# Designing a nanobody against an Agrobacterium RelE/ParE family toxin

The starting design is a nanobody modelled with all three binding loops (CDRs) against its target, a RelE/ParE family toxin from an Agrobacterium type II toxin-antitoxin system.

Target sequence: MKLRKPFWTTAAREDLFDDHIYIAVENPAAADRFVFDLEAKVRAFAERGLTGVRRDELGRGLRSFTYQKRIVVFQATEEELIVLRILHGHQDLSAIDFKQEEN

Starting design: QVQLVESGGGMVQPGGSLRLSCAASGFTISKYEMSWVRRAPGKGPEWVSDISDDDDLTYYADSVKGRFTISRDNAKNTLYLQMNSLKPEDTALYYCVKIDYLGGDEFESWGQGTQVTVSS

In silico complex, binder last:
């Protein structure tokens, strides 16, 4: 069965890496598990065709879901689930640039 | 109290059409993401269609794409699945599911299901 495919932007990969480092200071095994589980969640979200919560206030067409006090911001097309950022619930979302660079 | 009541199932020949309905009560259907899920005998659930909370995004599993259409009538608080060109492999119990994104994980409210049987 062909479903939406996850695509991780450079910014989203950097956010995920930063989350791993943050958790690993106290618990490296928990950091590894968090990354694995979040990647699995994104894949499952894409495979089920889920669309999450509309976030047009952050940018046109942006959507989100929450995972373990993170906000996963994404765009969805017919073929892809494009992960743009992974943010903490404490971040000032208005200061964050969600645009991908144009060609 | 959230209730989802599916109807419109039945027995139909291959190539036929059915329209499933899901009457919602206890919430406003236009404010929530909704899915159709089917379960064939001896198989796990298959997520066949989804409509976003603003109607801007729809999803169809490859097995039904081009044949099934999800829609809703907000005045009647009712979700629909139009099923055309039905095949024996579409035989299943079809559920209407409300998706709520509280607390991190998806919270799902399911109806009782309506049976669709496609037989030659």
């Amino acid at each position: 069965m062909k479903l939406r495919k996850p695509f991780w932007t450079t910014a989203a990969r950097e956010d995920l890496f930063d989350d791993h480092i943050y958790i690993a200071v106290e618990n490296p095994a928990a950091a590894d598990r968090f990354v694995f589980d979040l990647e699995a969640k994104v894949r499952a979200f894409a495979e089920r065709g889920l669309t999450g919560v509309r976030r047009d206030e952050l940018g046109r067409g942006l959507r989100s879901f929450t995972y373990q006090k993170r906000i996963v911001v994404f765009q969805a097309t017919e073929e892809e689930l494009i992960v743009l950022r992974i943010l903490h619930g404490h971040q000032d979302l208005s200061a964050i640039d969600f645009k991908q660079e144009e060609n | 109290q959230v209730q989802l009541v599916e109807s419109g199932g039945g027995m139909v020949q291959p190539g036929g059409s059915l329209r499933l309905s899901c009457a919602a009560s206890g919430f406003t259907i236009s404010k929530y993401e909704m899915s159709w899920v089917r379960r064939a005998p001896g198989k796990g659930p298959e997520w066949v269609s989804d409509i976003s909370d603003d109607d801007d995004l729809t999803y169809y599993a490859d097995s039904v794409k081009g044949r099934f259409t999800i829609s809703r009538d907000n005045a009647k608080n009712t979700l629909y699945l139009q099923m055309n060109s039905l095949k024996p492999e579409d035989t299943a119990l079809y559920y209407c599911v409300k998706i709520d994104y509280l607390g991190g994980d998806e919270f799902e409210s399911w109806g009782q299901g309506t049976q669709v049987t496609v037989s030659s």

Numbering runs sequentially along each chain, not by an antibody scheme. The binder's Glu33, Leu57 and Tyr101 gather around the target loop from Leu50 to Val53, while acidic binder residues pair with the target's Lys41, Arg48, Arg54 and Arg63.

The structures and all effects on binding are a prediction model's presumably reasonable guesses, not measurements. Each mutant is compared with the parent, the best design so far, and every swap is in the binder.

1. Q: What does Tyr59→Gln do in CDR2? A: It is expected to hurt. Tyrosine rests against the target's Leu3, Arg48 and Gly49, and the mutant has no reliable pose. Losing the ring's broad surface is a plausible cause.

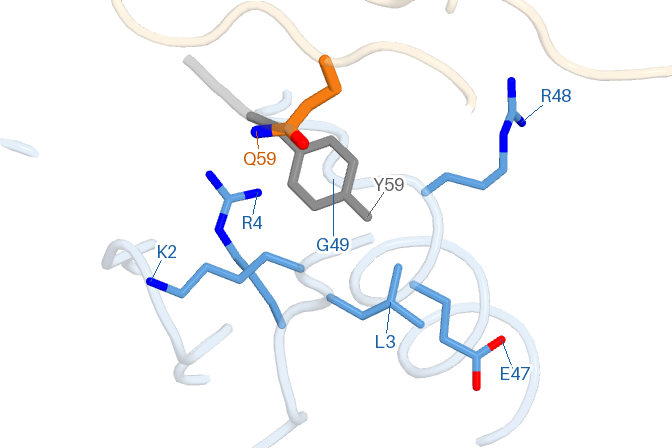
Tyr59→Gln near target Leu3, Arg48 and Gly49, with the old side chain gray, the new one orange and target residues blue. In every panel, a dashed line is a polar contact in that particular model; some don't hold up in repeat predictions, and the text doesn't count them.

2. Q: How does Leu57→Ile fare in CDR2? A: The mutant scores below the parent. Leucine touches the target's Thr51 and Ala76. Isoleucine is similarly hydrophobic but branches nearer the backbone, so shape may matter, though its placement is uncertain.

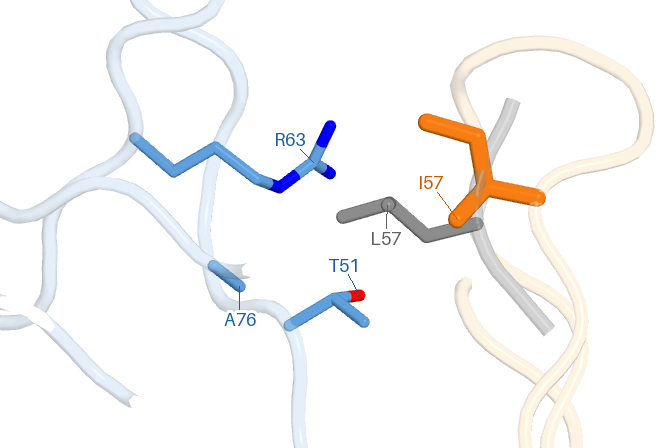
Leu57→Ile, overlaid on the parent's pose, near target Thr51 and Ala76.

3. Q: What follows from Tyr101→Gln in CDR3? A: It underperforms in silico. Tyrosine lies against the target's Phe45, Gly52 and Val53 and hydrogen-bonds to the Gly52 backbone. No dependable pose emerges with glutamine, which can form hydrogen bonds but probably covers this nonpolar patch poorly.

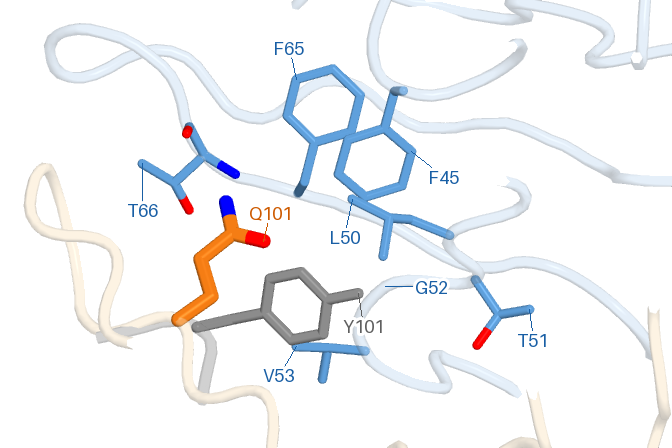
Tyr101→Gln, overlaid on the parent's pose, near target Phe45, Gly52 and Val53.

4. Q: What about Tyr101→Phe? A: This swap is expected to hurt. Phenylalanine keeps the ring but lacks the hydroxyl, the likely partner of the target's Gly52 backbone. The mutant's contacts are unresolved, but a ring alone appears insufficient.

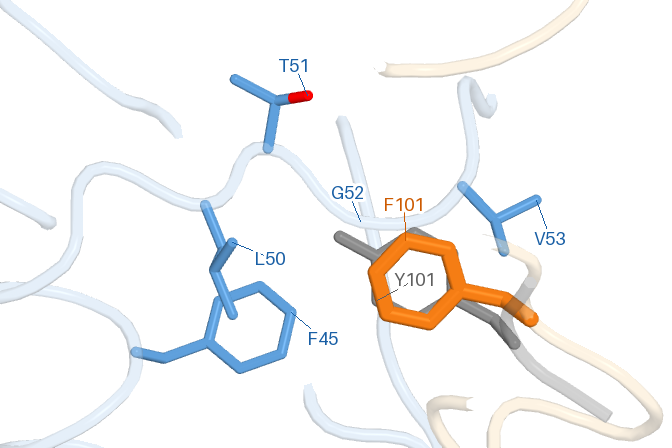
Tyr101→Phe beside target Phe45, Gly52 and Val53.

5. Q: How does Gly104→Leu in CDR3 compare? A: It scores below the parent. Glycine only grazes the target's Thr66, and the mutant cannot be placed with confidence. A bulky hydrophobic side chain may crowd this spot or restrict the loop.

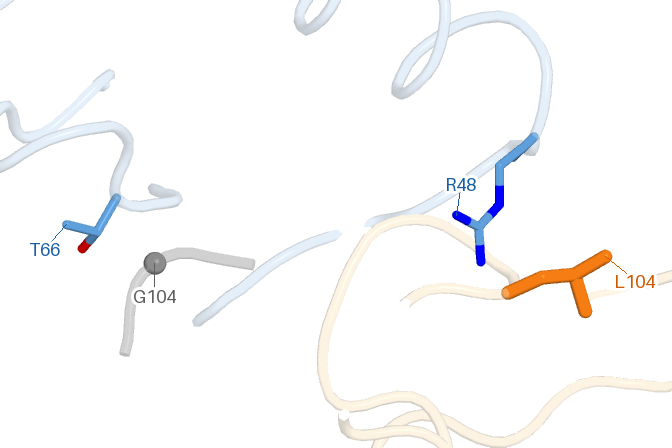
Gly104→Leu, overlaid on the parent's pose, near target Arg48 and Thr66.

6. Q: What is the effect of Tyr59→Asn? A: The mutant underperforms in silico. A short polar amide probably cannot replace the ring's packing against the target's Leu3, Arg48 and Gly49, although there is no trustworthy pose to confirm this.

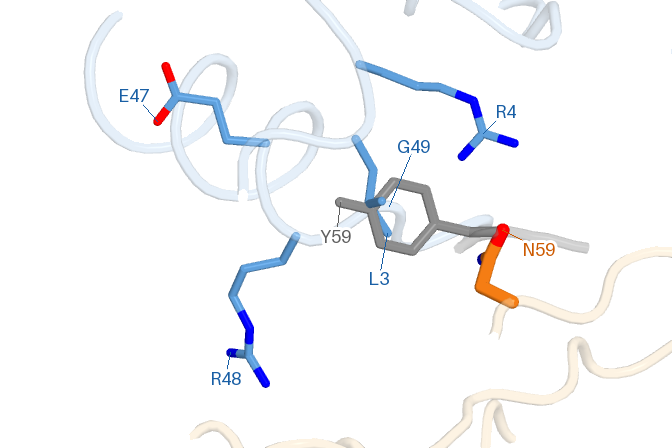
Tyr59→Asn beside target Leu3, Arg48 and Gly49.

7. Q: What happens with Glu33→Ala in CDR1? A: It is expected to hurt, so the starting design remains the parent. Glutamate touches the target's Leu50 and Thr51, hydrogen-bonding to the Thr51 side chain and the backbone of Thr51 and Gly52. Alanine's position is uncertain, but its methyl group cannot make those bonds.

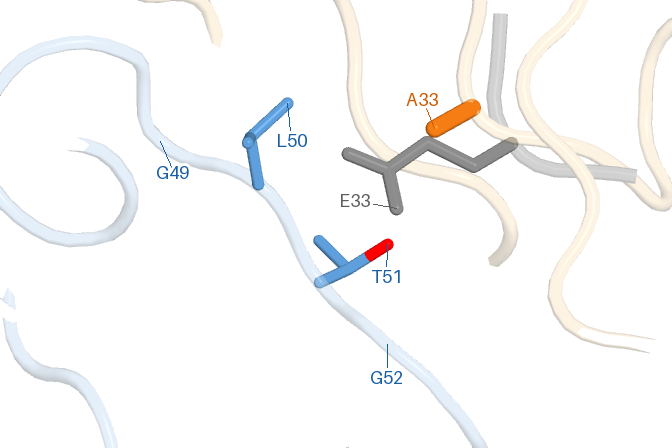
Glu33→Ala beside target Leu50, Thr51 and Gly52.

8. Q: How do Tyr59→Gln and Glu106→Ile fare together? A: The pair outperforms the parent in silico, and both swaps are carried forward. Gln59 keeps contact with the target's Leu3, gives up Arg48 and Gly49, and hydrogen-bonds to the Glu78 backbone. In CDR3, position 106 trades a salt bridge with target Lys41 and contact with Leu50 for packing against Phe45. The binder's Asp54 also ends up near the like-charged target Asp56. Since Tyr59→Gln alone scores lower, the gain seems to depend on Ile106, perhaps because its hydrocarbon suits the aromatic ring. Whether Gln59 helps alongside it is unknown.

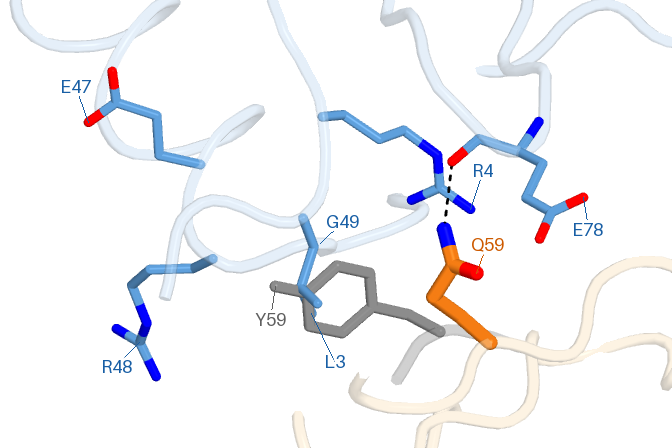
Tyr59→Gln beside target Leu3, Arg48, Gly49 and Glu78.

9. Q: What does Gly104→Asp do? A: It is expected to help and joins the parent. Where glycine merely brushes the target's Thr66 and Tyr67, aspartate rests on Tyr67 and hydrogen-bonds to Thr66 and the backbone of Tyr67 and Gln68. Its own backbone bonds to target Lys41, and that of binder Gly103 gains a bond to target Thr66. A short hydrogen-bond acceptor seems to anchor the loop here as leucine cannot.

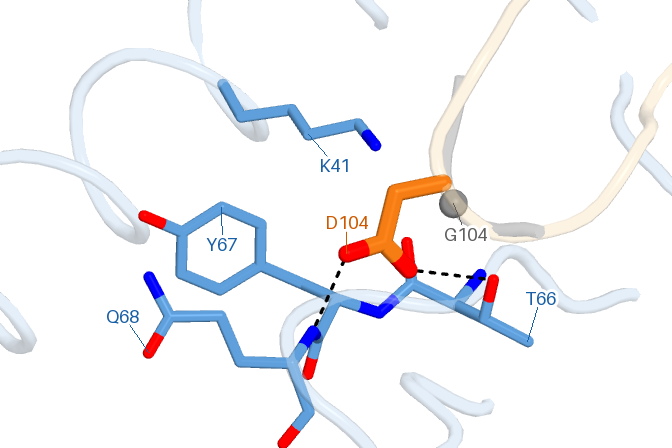
Gly104→Asp among target Lys41, Thr66, Tyr67 and Gln68.

10. Q: What comes of combining Asp54→Glu and Tyr101→Met? A: The mutant scores far below the parent. Asp54 forms salt bridges with the target's Arg54 and Arg63, which a longer acid might strain. Methionine lacks the ring and hydroxyl that tyrosine offers target Phe45 and Gly52. With both changed and no credible pose, neither swap can be singled out.

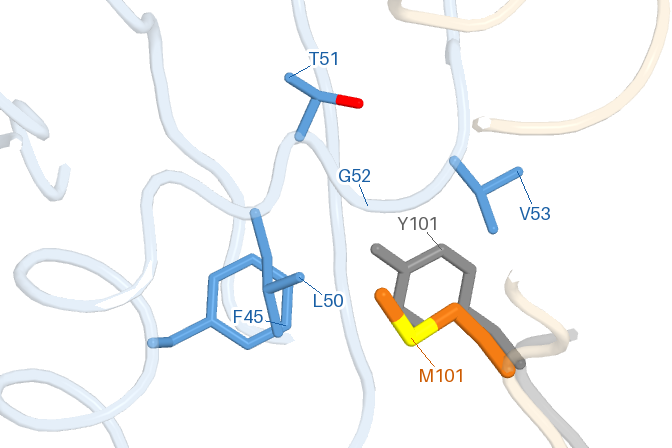
Tyr101→Met beside target Phe45, Gly52 and Val53.

11. Q: How does Gln59→Lys with Asp104→His compare? A: It underperforms badly in silico. In this parent, Gln59 only skims the target's Leu3, Arg4 and Glu78, whereas Asp104 is hydrogen-bonded along target Thr66 to Gln68. Histidine may disrupt that network, and lysine may repel target Arg4, but the pose is uncertain and the effects cannot be separated.

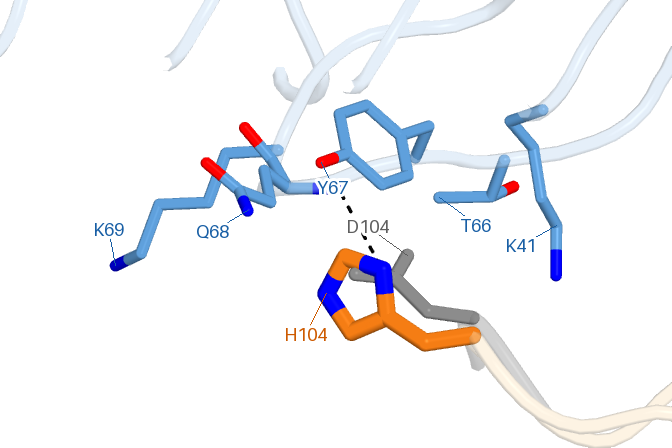
Asp104→His near target Lys41, Thr66, Tyr67 and Gln68.

12. Q: What do Glu33→Asn and Tyr101→Thr do together? A: They are expected to hurt greatly. The parent's residues hydrogen-bond to neighbouring target positions, Thr51 and Gly52. Both replacements are shorter and may not reach, though the model settles on no clear arrangement and each swap's share is unknown.

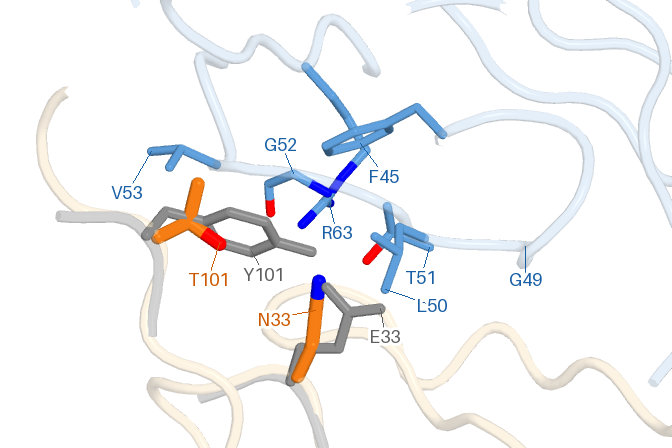
Glu33→Asn and Tyr101→Thr, overlaid on the parent's pose, near target Phe45, Thr51 and Gly52.

13. Q: What is the result of Asp104→Gln? A: It scores far below the parent. Glutamine touches the target's Thr66 and Gln68 and keeps the bond to the Gln68 backbone. The hydrogen bonds to target Lys41, Thr66 and Tyr67 disappear, as does the one from binder Gly103. The network probably needs aspartate's shorter reach, its charge, or both.

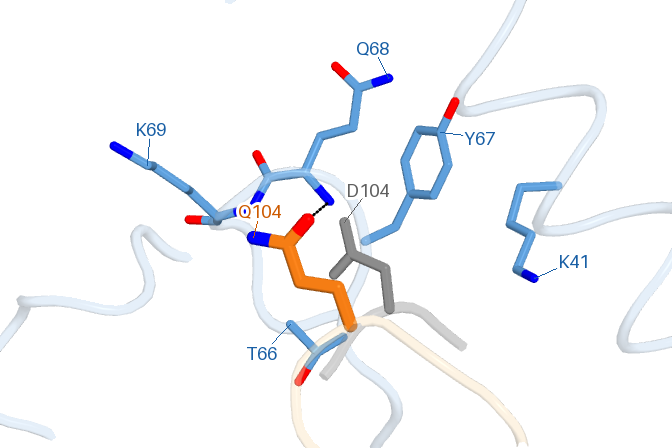
Asp104→Gln near target Lys41, Thr66, Tyr67 and Gln68.

14. Q: How does Tyr101→Asn fare? A: In silico, it underperforms by a wide margin. Its contacts cannot be assigned reliably, but asparagine seems too small and polar to cover the target's Phe45 and Val53 while reaching the Gly52 backbone, as tyrosine does.

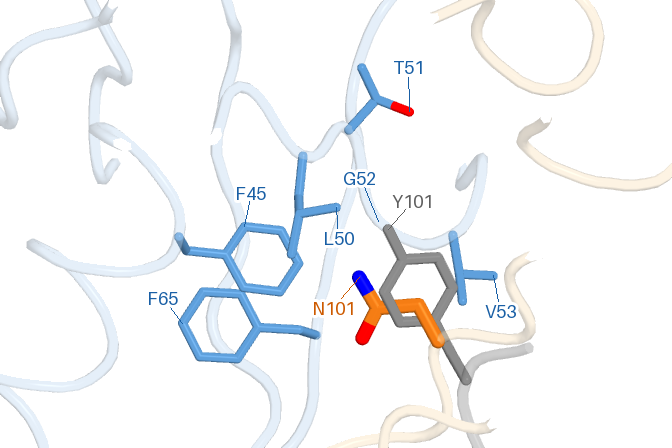
Tyr101→Asn, overlaid on the parent's pose, near target Phe45, Gly52 and Val53.

15. Q: What happens with Gly103→Ser in CDR3? A: The swap is expected to hurt severely. Glycine bonds through its backbone to the target's Thr66, and the mutant has no convincing pose. Even a small side chain may crowd the site or disfavor the required backbone bend.

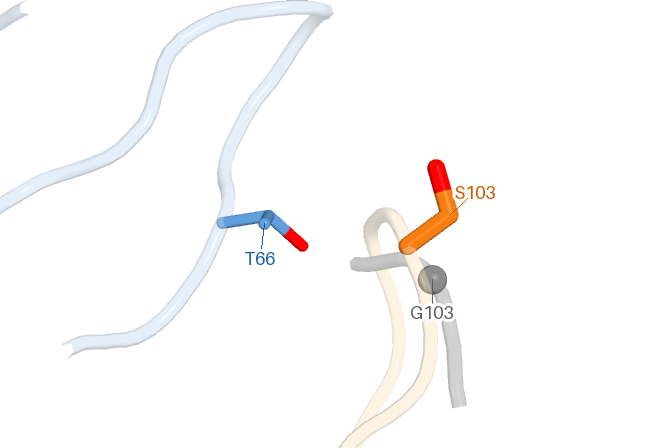
Gly103→Ser beside target Thr66.

16. Q: What does Phe107→Ile do in CDR3? A: The mutant scores above the parent and replaces it. Neither side chain touches the target consistently, although the binder's Asp50 now meets target Gly49. The contacts do not clearly explain the gain, which may be indirect.

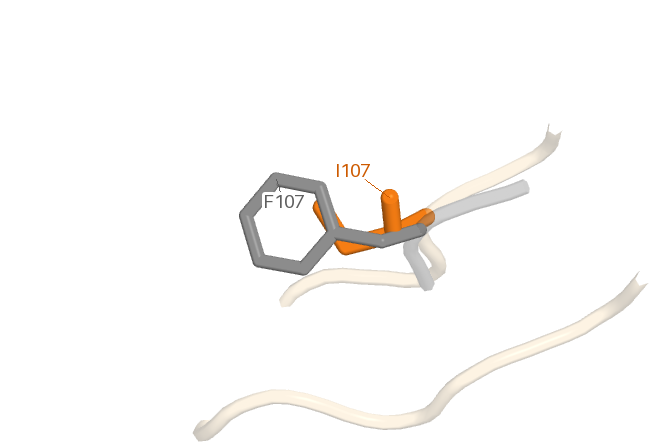
Phe107→Ile, with no target residue close enough to be drawn.

The best design overall carries Tyr59→Gln, Gly104→Asp, Glu106→Ile and Phe107→Ile. It scores far above the start, and its interface is predicted with moderate confidence.

Final design: QVQLVESGGGMVQPGGSLRLSCAASGFTISKYEMSWVRRAPGKGPEWVSDISDDDDLTQYADSVKGRFTISRDNAKNTLYLQMNSLKPEDTALYYCVKIDYLGDDIIESWGQGTQVTVSS

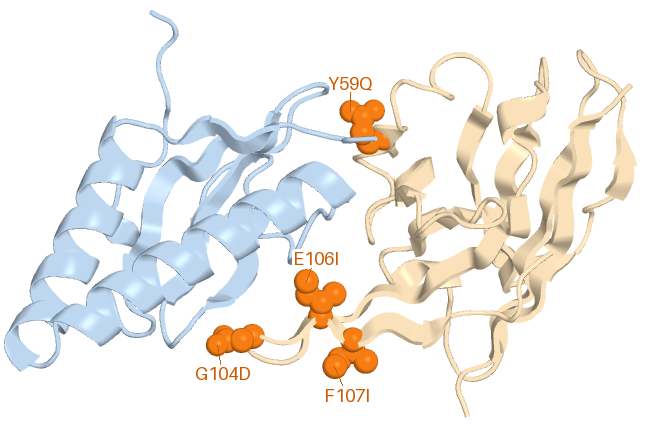
The final complex, with the target pale blue, the binder pale orange and side chains that differ from the start as orange spheres.

The predictions favor a binder that holds the target's Leu50 to Val53 loop with Glu33, a long hydrogen-bond acceptor, and Tyr101, whose ring and hydroxyl both appear necessary. Along target Thr66 to Gln68, they favor glycine at binder position 103 and the short acid Asp104. Hydrophobic Ile106 suits target Phe45, at least alongside Gln59, while Leu57 suits target Thr51 and isoleucine is preferred to phenylalanine at binder position 107. The binder's Asp53, Asp54 and Glu108 keep modelled salt bridges to target arginines, though none is tested alone. The predictions argue against replacing Tyr101, trimming Glu33, moving Leu57's branch, adding a side chain at 103, putting a larger one at 104, or exchanging Tyr59 for an amide on its own.